# Editing a nanobody against GrdX

The target is the GrdX protein from Oceanospirillales, and the sequence shown may be a single domain of it.

Target sequence: MNRNILIITNNPMVEAKLAAYNQQFCDNYEQVLLTVRDKIHGGAKLVTHPLSGSVKPGETPYRSVAIDDIEDDLDMQSLSMIESAIDRLYTMTRHGCRQYSQTVMDDFQLIDYNLLLTGLESVMSSKSCKA

Starting nanobody: QVQLVESGGGLVQAGGSLRLSCAASRRLSSLKTMAWFRQAPGKEREFVAKILTIFGSTTYGDSVKGRFTISRDKGKNTVYLQMDSLKPEDTAVYYCAADEGYVVIGEAEEYDYWGQGTQVTVSS

The predicted pose of the binder on its target:
């Protein structure tokens, strides 16, 4: 089954390396999550998880989310997951943000890119050998 | 449960070299960040180096940059710390640390798993 994959991201590495996918580039982390929520209300479904508990600190400046950009009925699981991610973002940013060196920023970009790829590969591998 | 076992510590003269090893009880694909910390007597634990095991991306503390190299061997589930141009100030207990997630900042409290440490002593 083919999906209508749309990547919503603020990560320049994702923008550059995954140019073969349809993308919507956002200014910041918050706008990524709000854009995803708007798409879900329009009937889209999450393909990758909008929260990552595997990145420390959780105040990463980059987020990428892949959705199936369809106009189906509201998917309550997707809505629950994106609302949880938005709540976590606002809770975490309540105390301000650190300034990070370029090396740290590059690592955040690389990690976000790899997490997105891992999520995409999980979905795509169910159909064998299609690139 | 993850077990980390450090080895390779010992006594060495200033200017010398040592190579520390940290063998992990789990595959490095499941331990996405591995790091070295050190603690000298009367001092706080200090970040030395980390590696993002999947990518090989490395980060070093300012006091060791250019002298120490962290690396990994995925086949042996082992992370190494090559320590060159050793100084008496490098004398400390060196600890291996690991986390199942990505730890980008070098703060010790972000790591879930710790080894018991190996002593490195650099004589003048």
């Amino acid at each position: 089954m083919n999906r209508n994959i749309l990547i919503i991201t603020n990560n320049p590495m994702v923008e550059a390396k995954l140019a073969a996918y349809n993308q919507q580039f956002c200014d910041n982390y918050e706008q990524v999550l709000l854009t995803v929520r708007d798409k879900i209300h329009g009937g889209a479904k999450l393909v990758t998880h909008p929260l990552s508990g595997s990145v420390k600190p959780g105040e990463t400046p980059y987020r990428s989310v892949a959705i199936d950009d369809i106009e189906d009925d509201l998917d309550m699981q997707s809505l629950s997951m994106i609302e949880s991610a938005i709540d976590r973002l606002y809770t975490m940013t309540r105390h301000g943000c650190r300034q990070y060196s370029q090396t740290v920023m590059d690592d955040f970009q690389l990690i976000d890119y790899n997490l997105l790829l891992t999520g995409l590969e999980s979905v795509m591998s169910s159909k064998s050998c299609k690139a | 449960q993850v077990q980390l076992v450090e080895s390779g510590g010992g006594l060495v003269q200033a200017g010398g070299s040592l190579r520390l090893s940290c063998a992990a009880s789990r595959r490095l694909s499941s331990l996405k960040t591995m790091a070295w910390f050190r603690q000298a007597p009367g001092k706080e634990r200090e970040f030395v180096a980390k590696i993002l095991t999947i990518f090989g991306s490395t980060t070093y503390g300012d006091s060791v940059k250019g002298r120490f190299t962290i690396s990994r061997d995925k086949g042996k589930n082992t992370v190494y710390l090559q320590m060159d141009s050793l100084k008496p100030e490098d004398t400390a207990v060196y600890y291996c640390a690991a986390d199942e997630g990505y730890v980008v900042i070098g703060e010790a409290e972000e790591y879930d798993y710790w080894g018991q440490g190996t002593q490195v002593t650099v004589s003048s």

The site on GrdX combines loop residues S54 to P57, R98 and Y100 with a helical face running from T103 to L115. The nanobody's CDR2 lies against that face, while CDR3 reaches both helix and loops. Residues are numbered sequentially along each chain, not by an antibody scheme.

All structures, and all gains, losses and neutral effects, are computational estimates rather than measurements. Each design is made from the best one so far, called the parent, and compared with it.

## Design 1: I54L and D112L

Binder I54 in CDR2 only grazes target N114, and D112 in CDR3 only grazes target K56. Changing both to leucine is computed to be neutral. Neither leucine makes a lasting contact, and binder Y102 loses its hydrogen bond to target N114. Both positions seem peripheral in this parent, which is retained.

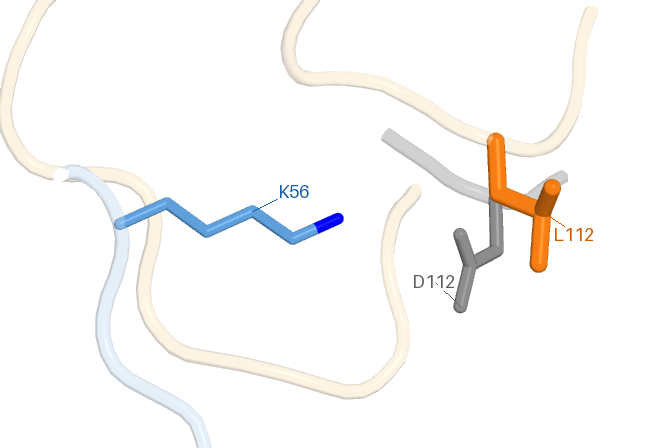
D112L beside target K56, with the old side chain gray, the new one orange and the target blue. Here and below, any dashes link polar atoms that lie close in one sampled model; only those that persist from model to model count as bonds in the text.

## Design 2: D99Q

D99 in CDR3 forms a salt bridge with target K56. With glutamine here, predicted stability is about the same, so the parent stays. Q99 hardly reaches the lysine, and binder E110 loses its backbone hydrogen bond to it. The bridge may be worth little because pairing charges means stripping away some of their water.

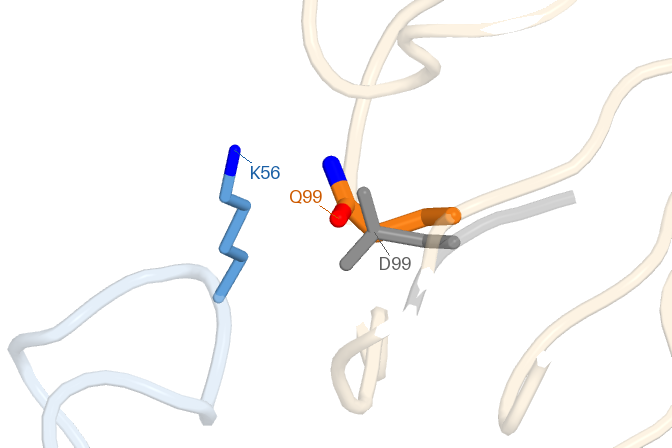
D99Q next to target K56.

## Design 3: Y102D

Y102 in CDR3 pairs its backbone with target S54 and K56, rests against V55 and I111, and hydrogen-bonds to N114. Aspartate is predicted to destabilize the complex. No reliable binding arrangement emerges, but a short, charged side chain is probably a poor substitute for a ring on this partly nonpolar surface.

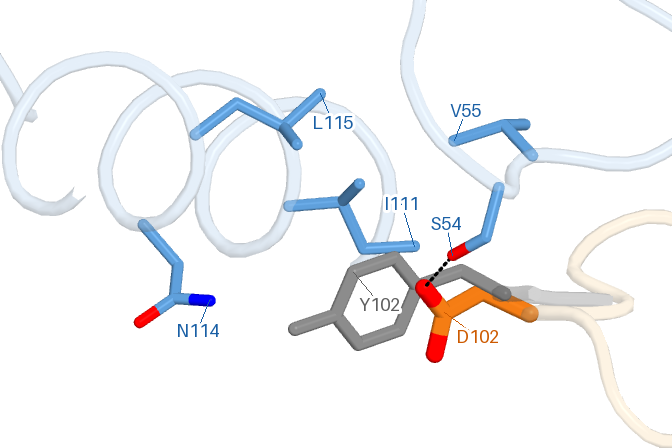
Y102D among target S54, V55, I111, N114 and L115.

## Design 4: L52F and V104P

L52 in CDR2 lies against target D107 and I111. Binder V104 in CDR3 touches target V104 and F108 and shares a backbone hydrogen bond with K56. The pair of edits is computed to be favorable, and this design becomes the parent.

F52 keeps the leucine's partners. P104, which has no amide hydrogen, gives up the backbone bond and settles against target V55, F108 and I111. Binder T59 replaces S57 in bonding to target D107, while Y102 loses contact with target V55 and N114. Better nonpolar fit may outweigh these losses, though neither edit can be credited alone.

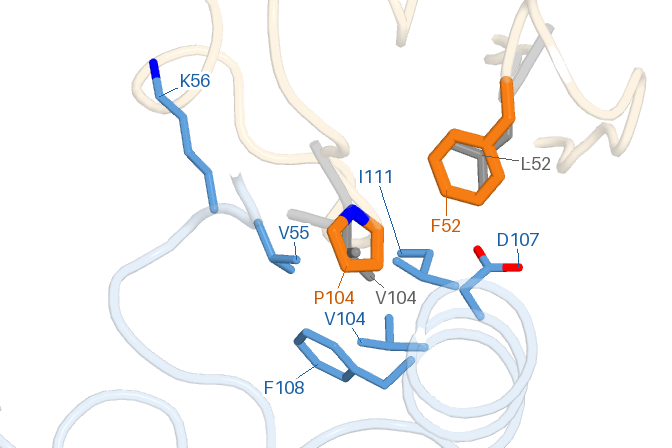
V104P and L52F with target V55, K56, V104, D107, F108 and I111.

## Design 5: T59Q and I105T

T59 in CDR2 now hydrogen-bonds to target D107, and I105 in CDR3 contacts target P57, Y100 and V104. Together the edits are predicted to destabilize the complex. Q59 loses the bond and merely brushes target T103 and V104, while T105 retains only target P57 and Y100. Either the missing bond or the reduced hydrophobic contact could be responsible.

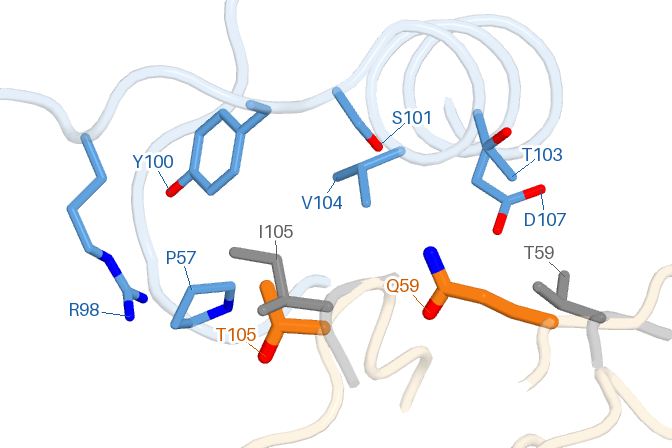
I105T and T59Q near target P57, Y100, T103, V104 and D107.

## Design 6: E110Y

In this parent, E110 in CDR3 makes only glancing contact with target K56 and P57. Tyrosine is predicted to stabilize the complex and is carried forward. It lies against both residues, which suggests that a broad ring suits the proline and the lysine's hydrocarbon stem better than a carboxylate does.

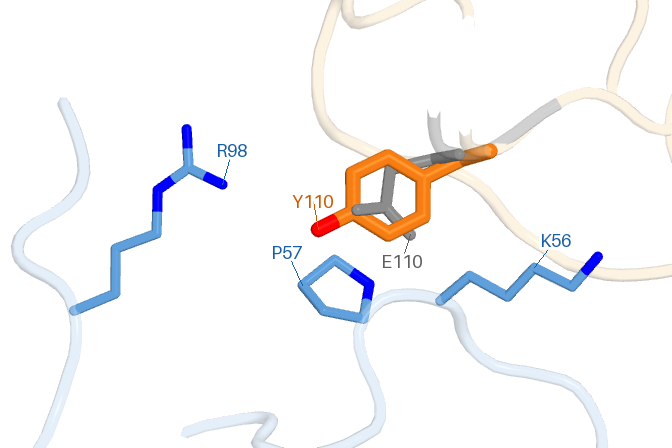
E110Y alongside target K56, P57 and R98.

## Design 7: V103E and D112W

V103 in CDR3 leans on target K56, with which binder D112 now forms a salt bridge. This combination is computed to be strongly unfavorable. E103 gains its own bridge to the lysine but sits near the like charge of target E59, and W112 finds no steady partner. Binder Y102 loses its backbone bond with target K56, and I105 leaves target P57. Repulsion, the lost D112 bridge and a shifted loop may all contribute.

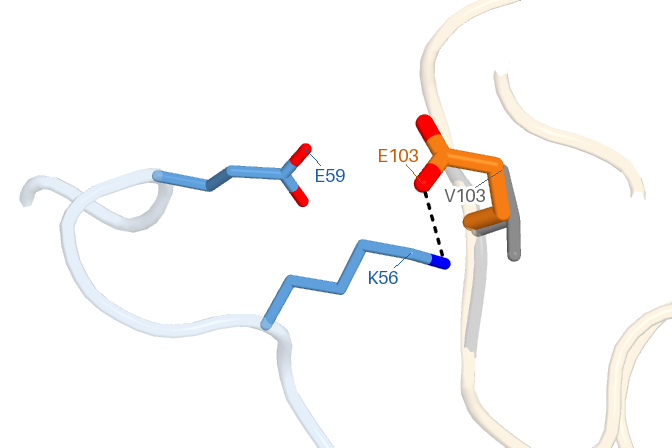
V103E with target K56 and E59.

## Design 8: D99Q and Y102K

Binder D99 touches and pairs its charge with target K56, while Y102 bonds to the target backbone at S54 and K56 and covers I111. The edits are predicted to destabilize the complex greatly, and the nanobody cannot be placed with confidence. Since D99Q alone was neutral in an earlier parent, suspicion falls on replacing the ring with a charged lysine.

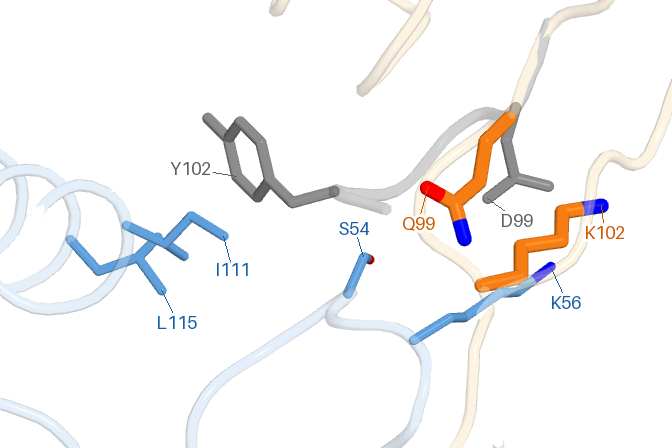
Y102K and D99Q overlaid on the parent's pose, with target S54, K56, I111 and L115.

## Design 9: F55L and G106P

F55 in CDR2 rests on target L110, I111 and N114, whereas G106 in CDR3 has no consistent contact. The result is computed to be favorable, and both edits pass into the parent.

L55 keeps target L110 and N114, P106 skims target V104, and binder Y110 gains a backbone hydrogen bond to target K56. Proline may stiffen CDR3 in a useful shape, but its effect cannot be separated from the leucine's.

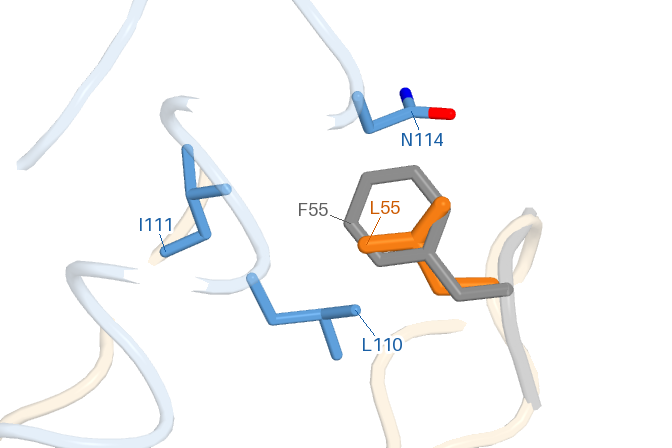
F55L beside target L110, I111 and N114.

## Design 10: Y102S and Y110P

Binder Y102 contacts target S54, K56 and I111. Binder Y110 lies on target P57 and hydrogen-bonds to K56 and R98. Replacing both tyrosines is computed to be highly unfavorable. There is no dependable pose to inspect, but losing the rings probably removes packing surface, and proline may also distort the loop.

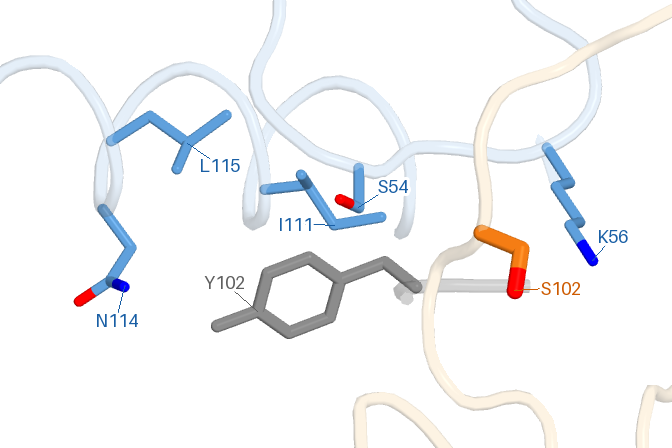
Y102S overlaid on the parent's pose, with target S54, K56, I111, N114 and L115.

## Design 11: F52R and P104R

Binder F52 covers target D107 and I111, and P104 sits against target V55, F108 and I111. Arginines at both positions are predicted to destabilize the complex severely, leaving its geometry uncertain. Although acidic target D107 is close, this largely hydrophobic patch probably cannot accommodate long, charged side chains.

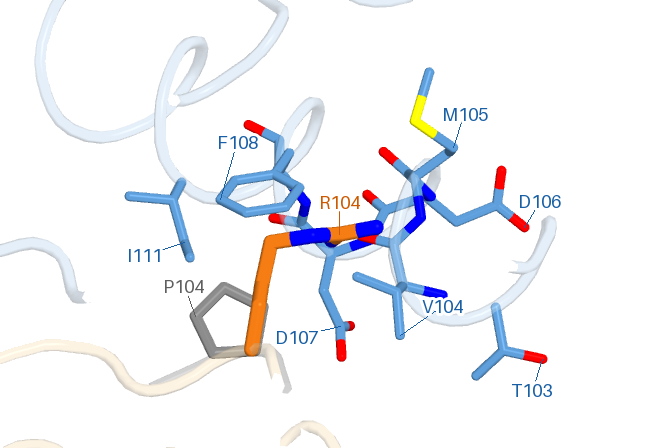
P104R overlaid on the parent's pose, near target T103, V104, D107, F108 and I111.

## Design 12: T59R and Y102F

Binder T59 hydrogen-bonds to target D107, while Y102 spans the target's S54 and K56 backbone and I111. The computed effect is neutral, and the parent is kept.

R59 contacts target T103 and forms a salt bridge with D107. F102 preserves the tyrosine's contacts and adds packing against target S54, suggesting that the hydroxyl is dispensable. Binder V103's contact and Y110's backbone bond with target K56 disappear, perhaps offsetting the gains.

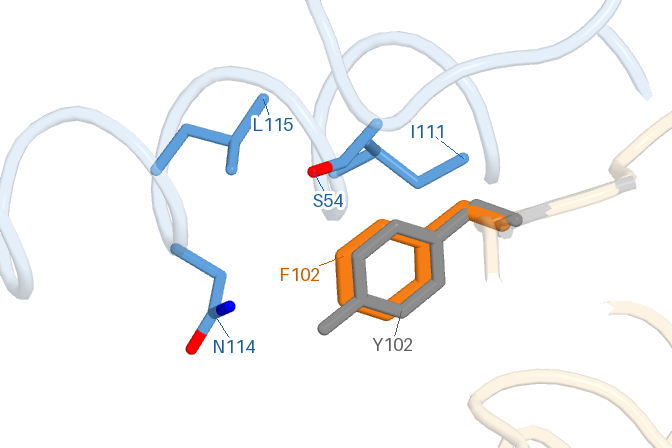
Y102F among target S54, I111, N114 and L115.

## Design 13: V103F and D112F

Both binder residues engage target K56, V103 through packing and D112 through a salt bridge. Introducing the phenylalanines is computed to be strongly unfavorable. F103 still touches the lysine, but F112 has no stable contact, and the lysine also loses its bridge to binder D99 and its backbone bond with Y102. Extra packing by binder Y102 and P104 apparently cannot make up for this disrupted network.

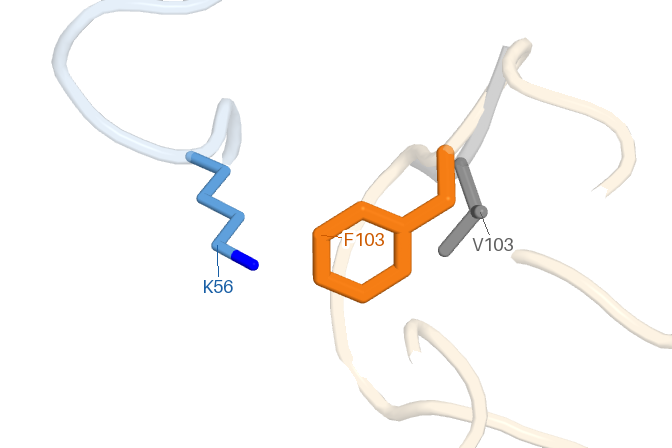
V103F next to target K56.

## Design 14: S57T and V103Y

S57 in CDR2 is just within reach of target D107 and L110, and binder V103 rests on target K56. These edits are predicted to destabilize the complex.

T57 meets target L110, Y103 stays on the lysine, and binder Y102 and P104 add packing. However, target K56 loses its backbone bond with Y102 and its packing with D99, and binder I105 leaves target P57. That backbone bond has vanished in every design replacing V103, hinting that larger side chains there displace CDR3.

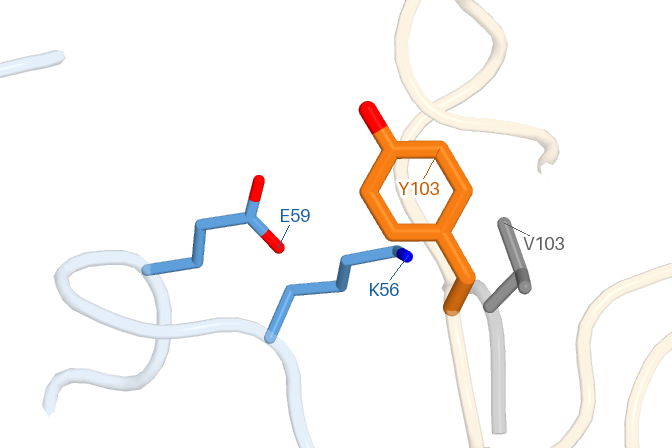
V103Y with target K56 and E59.

## Design 15: S57A and P104V

Binder S57 lightly touches target D107 and L110, while P104 nestles against target V55, F108 and I111. Trimming the serine and restoring the valine is computed to be unfavorable.

A57 only grazes target L110. The valine regains its backbone bond with target K56 and contacts target V104, D107 and F108, but not V55 or I111. Binder T59 also loses its bond to target D107. Proline's placement may matter more than the recovered bond, although S57A could share the blame.

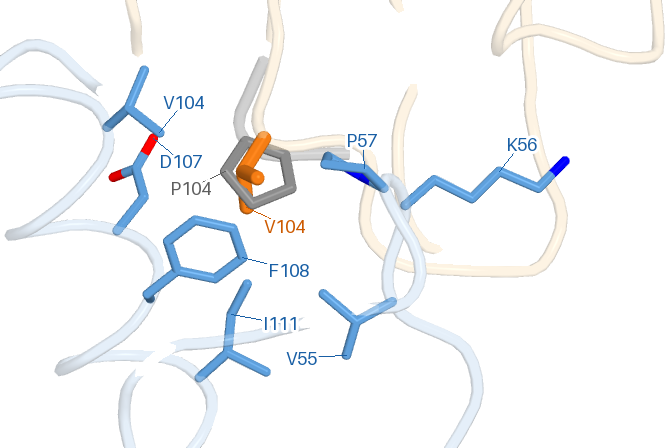
P104V amid target V55, K56, P57, V104, D107, F108 and I111.

## Design 16: P104F

Here binder P104, on target V55, F108 and I111, is edited alone. Phenylalanine is predicted to destabilize the complex. It keeps those partners and adds target P57, D107 and a backbone bond with K56. Elsewhere, binder T59, E107 and Y110 lose their respective contacts with target D107, R98 and P57. The bulky ring seems to gain its contacts at its neighbors' expense.

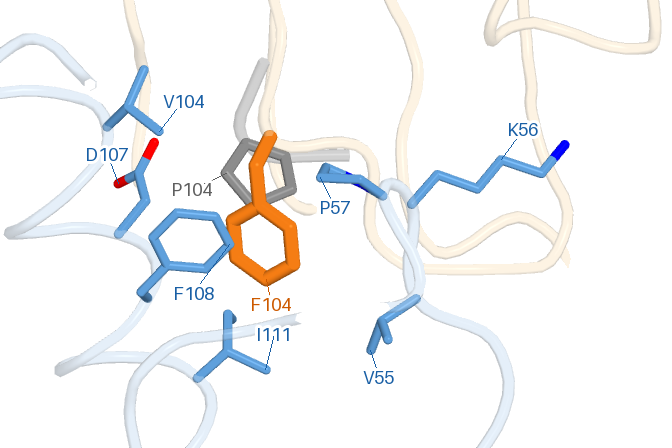
P104F amid target V55, K56, P57, V104, D107, F108 and I111.

## Design 17: D99G and P104A

Binder D99 forms a salt bridge with target K56, and P104 touches target V55, F108 and I111. Shrinking both is computed to be neutral, so the parent stands.

G99 has no lasting contact, and A104 keeps only target F108. Binder K32 and Y102 pick up packing with target S54, while V103 and I105 lose target K56 and P57, respectively. The contacts do not readily explain the tie, though a small residue may fit position 104 more easily than a bulky one.

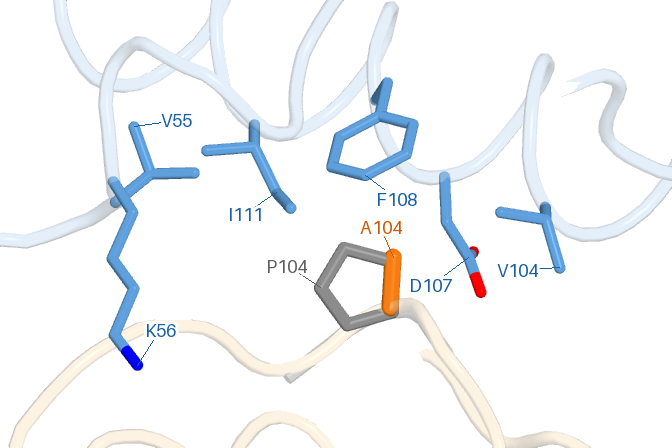
P104A with target V55, K56, V104, D107, F108 and I111.

## Design 18: Y102H and I105S

Binder Y102 engages target S54, K56 and I111, and I105 now lies against target P57, Y100 and F108. The two edits are predicted to destabilize the complex sharply, and no trustworthy pose results. Smaller, more polar side chains plausibly cover these nonpolar surfaces poorly, but their separate effects are unknown.

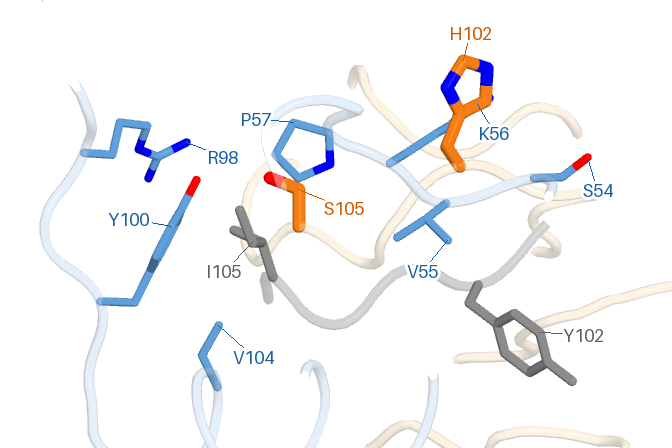
Y102H and I105S overlaid on the parent's pose, near target S54, V55, K56, P57 and Y100.

## The final design

The best overall is design 9, which carries L52F, F55L, V104P, G106P and E110Y. It is computed to be far more favorable than the start, with moderate confidence in the predicted interface.

Final nanobody: QVQLVESGGGLVQAGGSLRLSCAASRRLSSLKTMAWFRQAPGKEREFVAKIFTILGSTTYGDSVKGRFTISRDKGKNTVYLQMDSLKPEDTAVYYCAADEGYVPIPEAEYYDYWGQGTQVTVSS

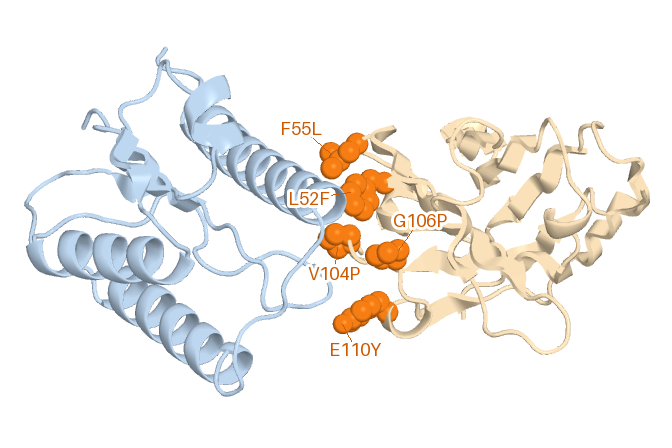
The whole final complex, with the target pale blue, the binder pale orange and side chains that differ from the start as orange spheres.

## What GrdX wants from a binder

The predictions favor nonpolar cover over target V55, F108 and I111. The binder supplies it with phenylalanine at 52, tyrosine or phenylalanine at 102, and a compact residue such as proline at 104. Binder I105 and Y110 extend this cover to target P57, and the tyrosine at 110 is the only gain traced to a single edit. Binder L55 and P106 are favored as a pair.

The polar contacts center on target K56 and D107. The models favor keeping binder Y102's backbone paired with the target loop, with a small valine at 103 and aspartate at 112 nearby, whereas the D99 salt bridge appears dispensable. Binder K50 and T59 engage target D107, and binder E107 and Y110 engage target R98.

The predictions disfavor charged or small polar residues at binder position 102, bulk at 103 or 104, polar residues at 105, and arginines on the hydrophobic patch, though much of this evidence comes from paired edits. A new contact is not expected to help if making it dislodges those around it.